# Side-chain changes in a minibinder against a Pseudomonas YscB-family chaperone

The target is a type III secretion system chaperone of the YscB family, from Pseudomonas.

Target sequence: MERLLTGLAARTGQGPFVADRTGVYHLRIDGHSLFIARQGGDLIVHSPLNWQARADAANQRDVLRSLLEHVTRWSRRYPQALVLDDKGHLLLEARLELAALELDELERVVAAQVGIVESITPDLQQAALAPQWTQTLWRP

Starting minibinder: MKKAIKFLMYLFEDDPDIHLKLPYPVLKKIAETYGLTVNEVKNILVEMRLLKEAGLSSKEIEEIVLSIQEKAVKEWKKEEAQ

The predicted pose of the binder on its target:
């Protein structure tokens, strides 16, 4: 894993990348924070999303459905998926097998990670700002 | 698709935090059994959990998740035809 991250640092000019006490690498790519860690034979990329389960309940169903429809369209094309951590935080996760992983693929996955975060940010902002009147539309 | 969602709903009803507990090899086996990708299985379980947090019943969750998946399949077929 370290060799791949060293190569990524060299290609982006954004290095060196250093792991924290828990072995998690904190990256900043085009203004976005990415967290990279090893889990068994896999490389895991996490991006925190600015939305927490059980946040605002007012119109949660409609906004949540729209977000889930958006993410579901990406689920076959990209190695990324939504995950929810044990604290209820929503994350975008990519899981890559280290044995097969080449630097070019890692670079492409990191670029896709940033692009997907940017593509879903409007839906997340709508969730944070949604007015209460939309909650009643979901209660038929 | 309906069979996959019914099975995942069964797991989810037994443990709503199942998305945190399935090892990758188990997710892969489920995906192979139902003709899905691992990411699709993970997404469905997270969708169920988020909808539960929004206060939906198990029946509502199953119906909504199925609707979302069927809509996505239609969109993918349209994109492949172009």
């Amino acid at each position: 894993m370290e060799r791949l991250l060293t190569g990524l640092a060299a290609r982006t000019g954004q290095g060196p990348f250093v792991a924290d006490r828990t072995g998690v690498y904190h990256l900043r790519i085009d203004g976005h924070s990415l967290f990279i860690a090893r889990q068994g034979g896999d490389l895991i990329v996490h991006s925190p999303l600015n939305w927490q389960a059980r946040a605002d309940a007012a119109n949660q169903r409609d906004v949540l459905r729209s977000l889930l429809e958006h993410v579901t369209r990406w689920s076959r094309r990209y190695p990324q998926a939504l995950v929810l951590d044990d604290k209820g935080h929503l994350l975008l996760e990519a899981r890559l097998e280290l044995a097969a992983l080449e630097l070019d693929e890692l670079e492409r996955v990191v670029a896709a990670q940033v692009g997907i975060v940017e593509s879903i940010t409007p839906d997340l902002q709508q969730a944070a700002l949604a007015p209460q009147w939309t909650q009643t539309l979901w209660r038929p | 698709m309906k069979k996959a969602i019914k099975f995942l709903m069964y797991l989810f009803e037994d443990d709503p935090d199942i998305h945190l507990k399935l090892p990758y090899p188990v997710l892969k086996k489920i995906a192979e059994t139902y003709g899905l990708t691992v990411n699709e299985v993970k997404n469905i379980l997270v969708e169920m959990r988020l909808l539960k947090e929004a206060g939906l019943s198990s029946k509502e969750i199953e119906e909504i998740v199925l609707s979302i998946q069927e809509k996505a399949v239609k969109e993918w077929k349209k994109e492949e035809a172009q």

Every structure and binding verdict here comes from computation rather than experiment.

## Charged and polar edges

The first step tries L56K/K71Q on the starting design, which is the reference until a variant beats it. What this pair does to predicted binding is reduce it. Binder loop residue L56 rests against target R61, so lysine there brings like charges together. On binder helix 4, glutamine gives up K71's salt bridge to target E69. Either change could be responsible, and neither is kept.

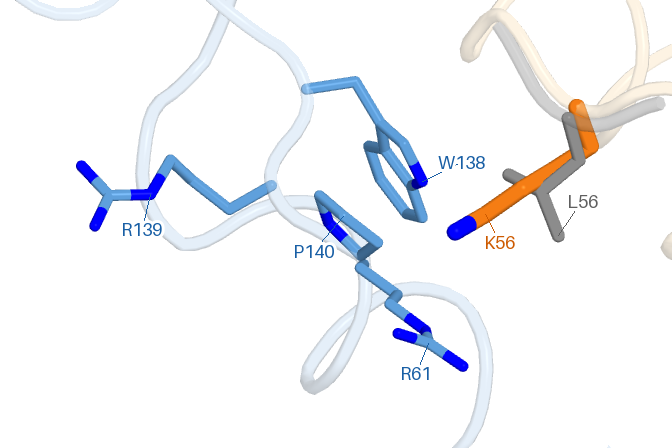
L56K near target R61, with the old side chain in gray, the new one in orange and target residues in blue. In every panel, a dashed line is a polar contact in that particular model; only those that persist from model to model count as bonds in the text.

K28R, on binder helix 2, comes out about level with the reference in predicted binding. Neither side chain keeps a steady contact with the target, and the charge is the same, so K28 stays.

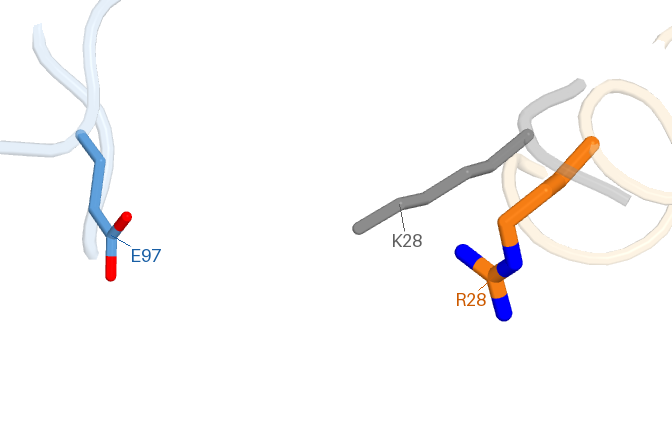
K28R, shown with target E97.

What W76D/E79Q does to modelled binding is leave it about as is. On binder helix 4, W76 lies against target R73 and R76 and hydrogen-bonds to the R73 backbone. Aspartate instead forms salt bridges with target R76 and R77, while E79Q turns a salt bridge to R77 into a hydrogen bond. Gains and losses may cancel, and the reference stands.

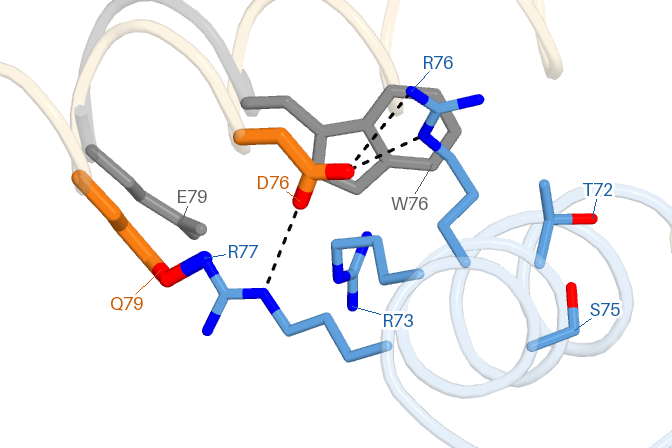
W76D/E79Q beside target R73, R76 and R77.

With N39I present, the binder's grip is expected to hold steady. This helix 3 asparagine hydrogen-bonds to the backbone of target loop residues Y78 and P79. Isoleucine cannot do that, but its nonpolar contact with P79 may compensate. The change is not carried forward.

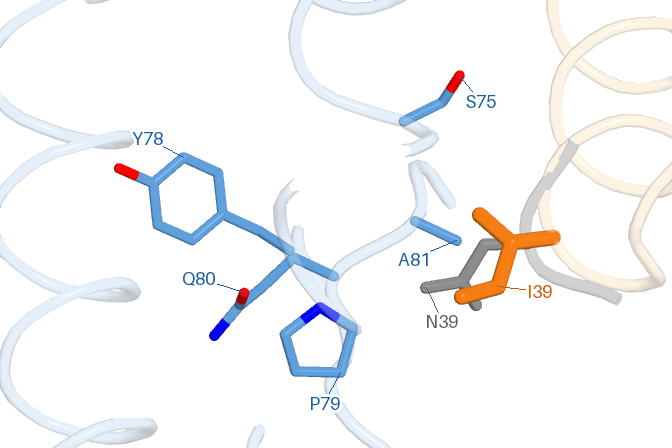
N39I next to target Y78, P79 and Q80.

E40I, next door, is probably a neutral change, going by the prediction. The binder loses its salt bridge to target R76 but still touches that residue. Elsewhere, binder N43 gains a hydrogen bond to target S75, and binder W76 loses its bond to the target R73 backbone. The salt bridge looks dispensable, though the reference keeps E40.

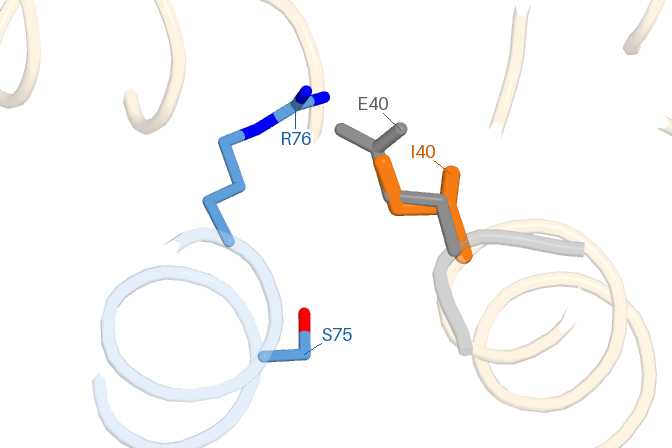
E40I with target S75 and R76.

## Helices 3 and 4 against the target's helix and strands

What the L50Y variant does to computed binding, relative to the reference, is reduce it. Binder L50, on helix 3, nestles among target L64, L84 and L90. The tyrosine variant cannot be placed reliably on the target, so there are no new contacts to read. A rigid ring with a polar hydroxyl plausibly fits this leucine-lined patch poorly, and L50 stays.

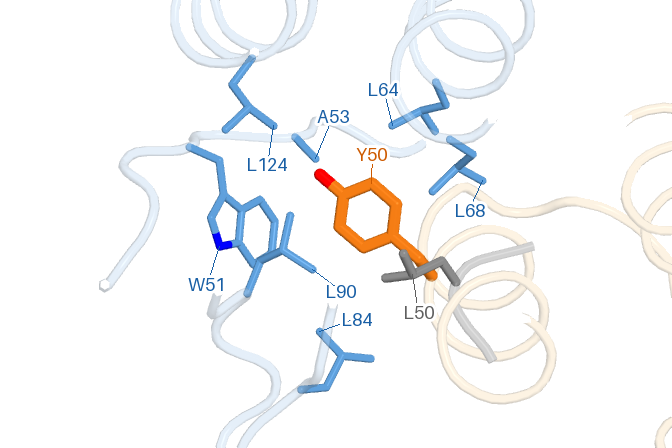
L50Y among target L64, L68, L84 and L90.

The next step, R49K/E80D, is a predicted improvement on the reference. On binder helix 3, lysine leans on target L84 just as arginine does. Near the end of helix 4, E80 has no lasting partner, whereas the shorter D80 forms a salt bridge with target R77. Binder W76 also engages R77 and binder V46 reaches target L84, while binder E53 leaves target A53. The new salt bridge is a tempting explanation, but neither change is tested alone. Both enter the new reference.

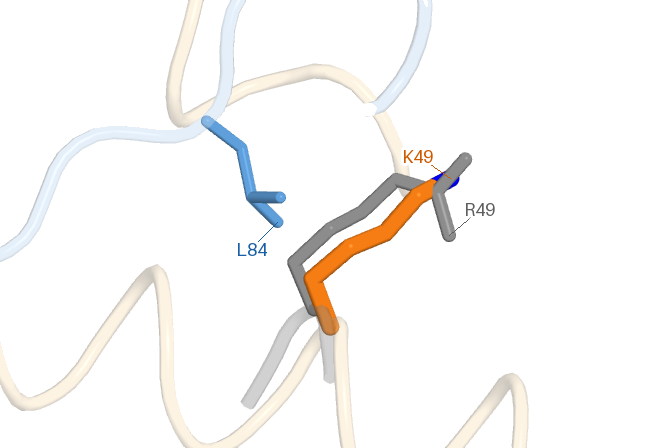
R49K beside target L84.

Q69Y leaves predicted binding about where it is. The glutamine on binder helix 4 only grazes target T72, and tyrosine makes fuller contact. However, binder A72 loses touch with T72, and binder K71 and W76 give up some contact with target E69 and R77, respectively. This looks like an even trade, and it is not kept.

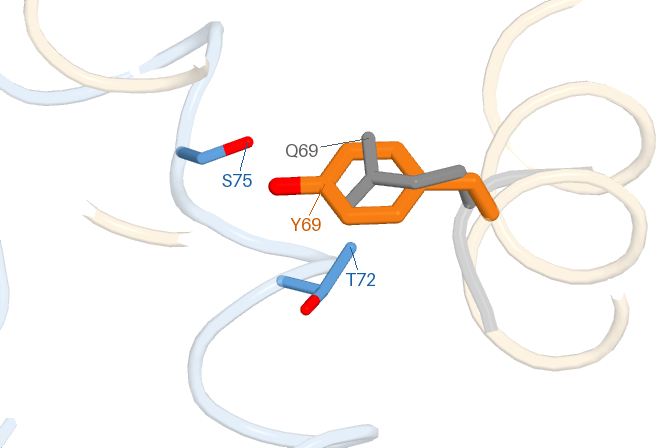
Q69Y near target T72 and S75.

Provided I68V is present, the binder's hold is predicted to tighten. Valine, a carbon smaller, keeps this helix 4 position against target L68, E69 and T72 but no longer reaches R65. Farther away, binder L20 meets target R95, binder T37 hydrogen-bonds to the target R76 backbone, and binder N43 touches target S75. Binder N39 loses contacts with target P79 and A81, and binder K42 loses its salt bridge to target E93. The smaller side chain may let the helices settle differently, though the local contacts alone do not explain the gain. This variant becomes the reference.

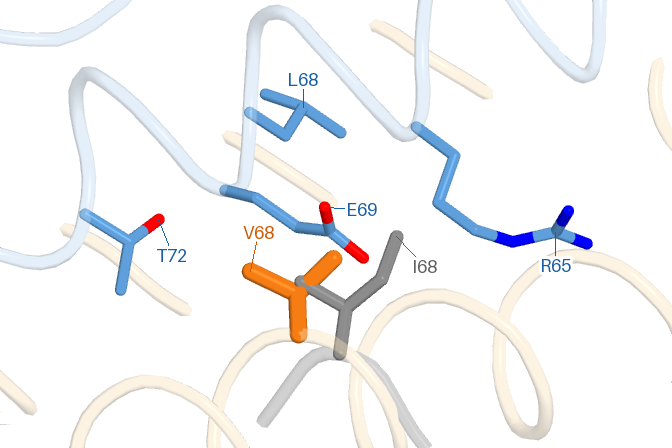
I68V facing target R65, L68, E69 and T72.

L50H is, by prediction, a far worse binder. In the current reference, binder L50 sits against target L68, L82, V83 and L84. Histidine reaches much the same surface, exchanging L68 for L64, so a list of neighbors would suggest little harm. The likely cost is burying polar ring nitrogens among side chains that cannot hydrogen-bond with them. Leucine is retained.

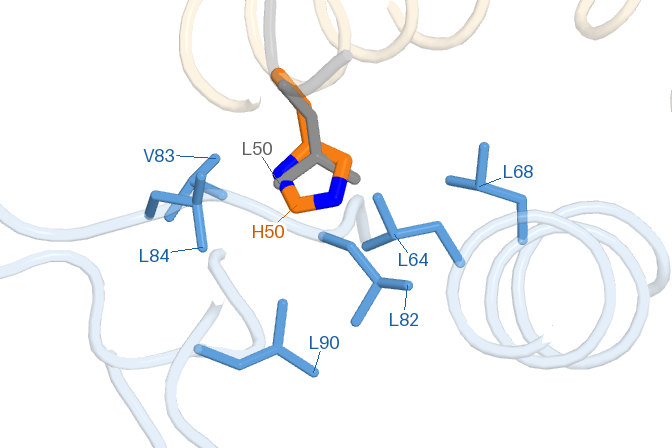
L50H amid target L64, L68, L82, V83 and L84.

## The charged flanks and the nonpolar patch

What the Y24K variant does to predicted binding is improve it greatly. Y24, on binder helix 2, has no persistent contact with the target, whereas lysine forms a salt bridge with E97 on a target strand. Binder E75 also gains contact and a salt bridge with target R73. A long, flexible, positive side chain appears to suit the acidic partner, although the distant pairing may contribute too. K24 joins the reference.

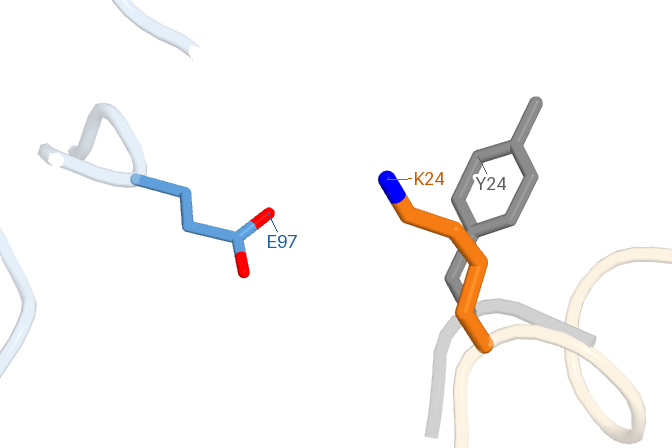
Y24K with target E97.

E60W registers no real change from the reference in modelled binding. The glutamate on binder helix 4 forms a salt bridge with target R61. Tryptophan loses the charge pairing but still lies against the arginine, and binder L56 gains contact with it too. Aromatic rings can interact well with arginine, which may cover the loss. E60 stays.

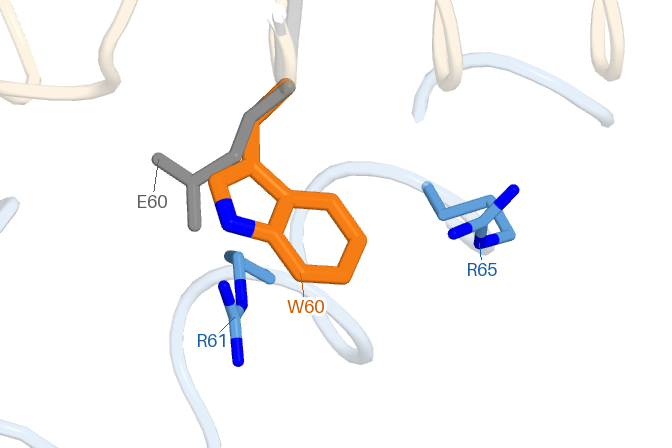
E60W beside target R61 and R65.

What E47I does to computed binding is weaken it. Binder E47, on helix 3, both touches target L68 and hydrogen-bonds to target T72. Isoleucine contacts target L67, L68 and L82, but the hydrogen bond goes and the binder shifts position. Binder H19 picks up target L84 and binder L20 moves from target R95 to D85, while binder N43 and V46 lose target S75 and A81. The glutamate may help fix the binder's alignment in a way that extra nonpolar contact cannot, and it is kept.

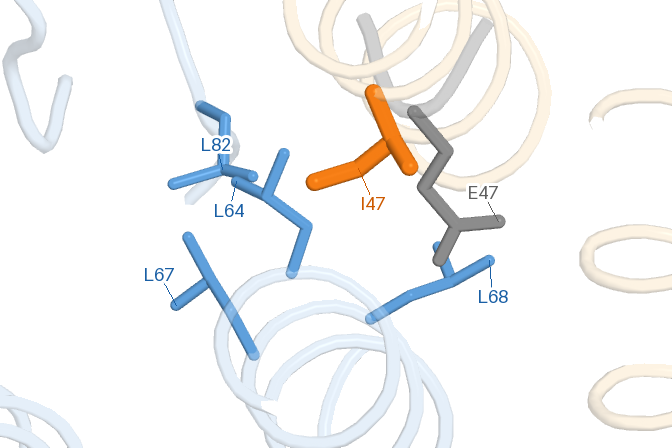
E47I near target L67, L68 and L82, with the old binder laid onto the new pose.

With K24E/D80W in place, the binder's hold is expected to loosen sharply. Reversing the charge at binder position 24 swaps the salt bridge to target E97 for one to R95. Binder D80, paired with target R76 in this reference, becomes a tryptophan with no stable partner. Binder E40 takes up R76, but binder E75 and W76 lose contacts with target R73. The result fits an important role for K24, but the two changes cannot be separated, and both are dropped.

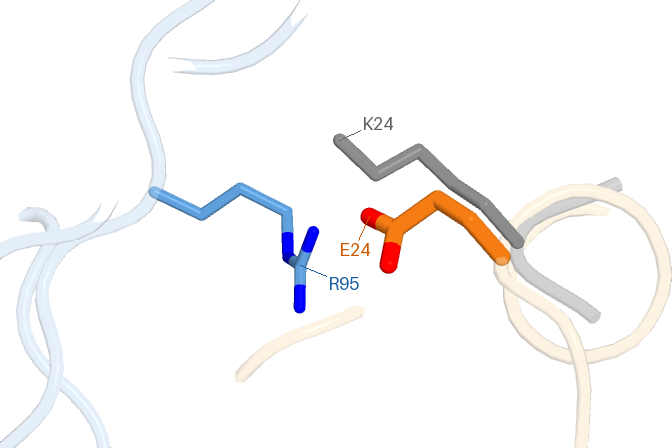
K24E with target R95, the old binder superimposed on the new pose.

L50K/A54R is probably a much worse binder, according to the calculation. Both sites are on binder helix 3, where L50 occupies the nonpolar patch and the A54 backbone hydrogen-bonds to target Q60. No trustworthy bound arrangement emerges for the variant. Burying a charge at position 50 is the natural suspect given L50Y and L50H, though the bulky arginine may add to the cost. The reference is unchanged.

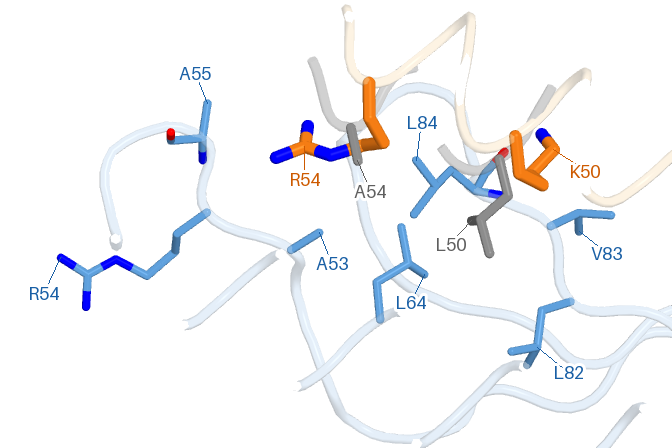
L50K/A54R, with target residues including A53, L64, L82 and L84.

What Q69L does to predicted binding is essentially nothing. Binder Q69 only brushes target T72, and leucine finds no steady contact. Binder E40 gains contact with target S75 and binder N43 a hydrogen bond to T72, without evident benefit. As with Q69Y, the position seems peripheral, and glutamine stays.

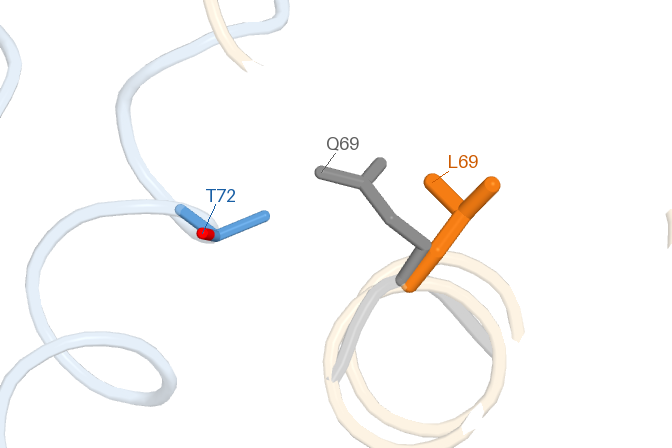
Q69L, shown with target T72.

## What this target wants from a binder

The best design is R49K/E80D/I68V/Y24K, which has a confidently modelled interface and is predicted to bind far better than the start.

Final sequence: MKKAIKFLMYLFEDDPDIHLKLPKPVLKKIAETYGLTVNEVKNILVEMKLLKEAGLSSKEIEEIVLSVQEKAVKEWKKEDAQ

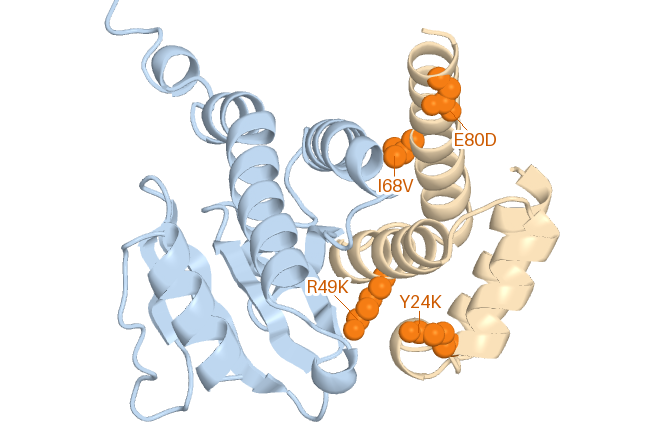
The whole final complex, with the target in pale blue, the binder in pale orange and side chains that differ from the start as orange spheres.

At the center, the predictions favor leucine at binder position 50, against target L68 and the L82–L84 strand. Nearby they favor glutamate over isoleucine at binder 47, hydrogen-bonded to target T72, and the smaller valine over isoleucine at binder 68.

Around that center they favor complementary charges, most clearly binder K24 opposite target E97. Binder D80, near target R76 and R77, is supported only together with K49. Likewise, the case for keeping binder L56 and K71, which pairs with target E69, rests on a joint change. Not every salt bridge is needed: binder positions 40 and 60 tolerate the changes tried, as do 28, 39, 69 and the 76/79 pair.

The predictions argue against polar rings at binder position 50 and against trading the hydrogen bond at 47 for nonpolar contact. On evidence from paired changes, they also disfavor a charge at 50, an acid at 24 and a positive side chain beside target R61.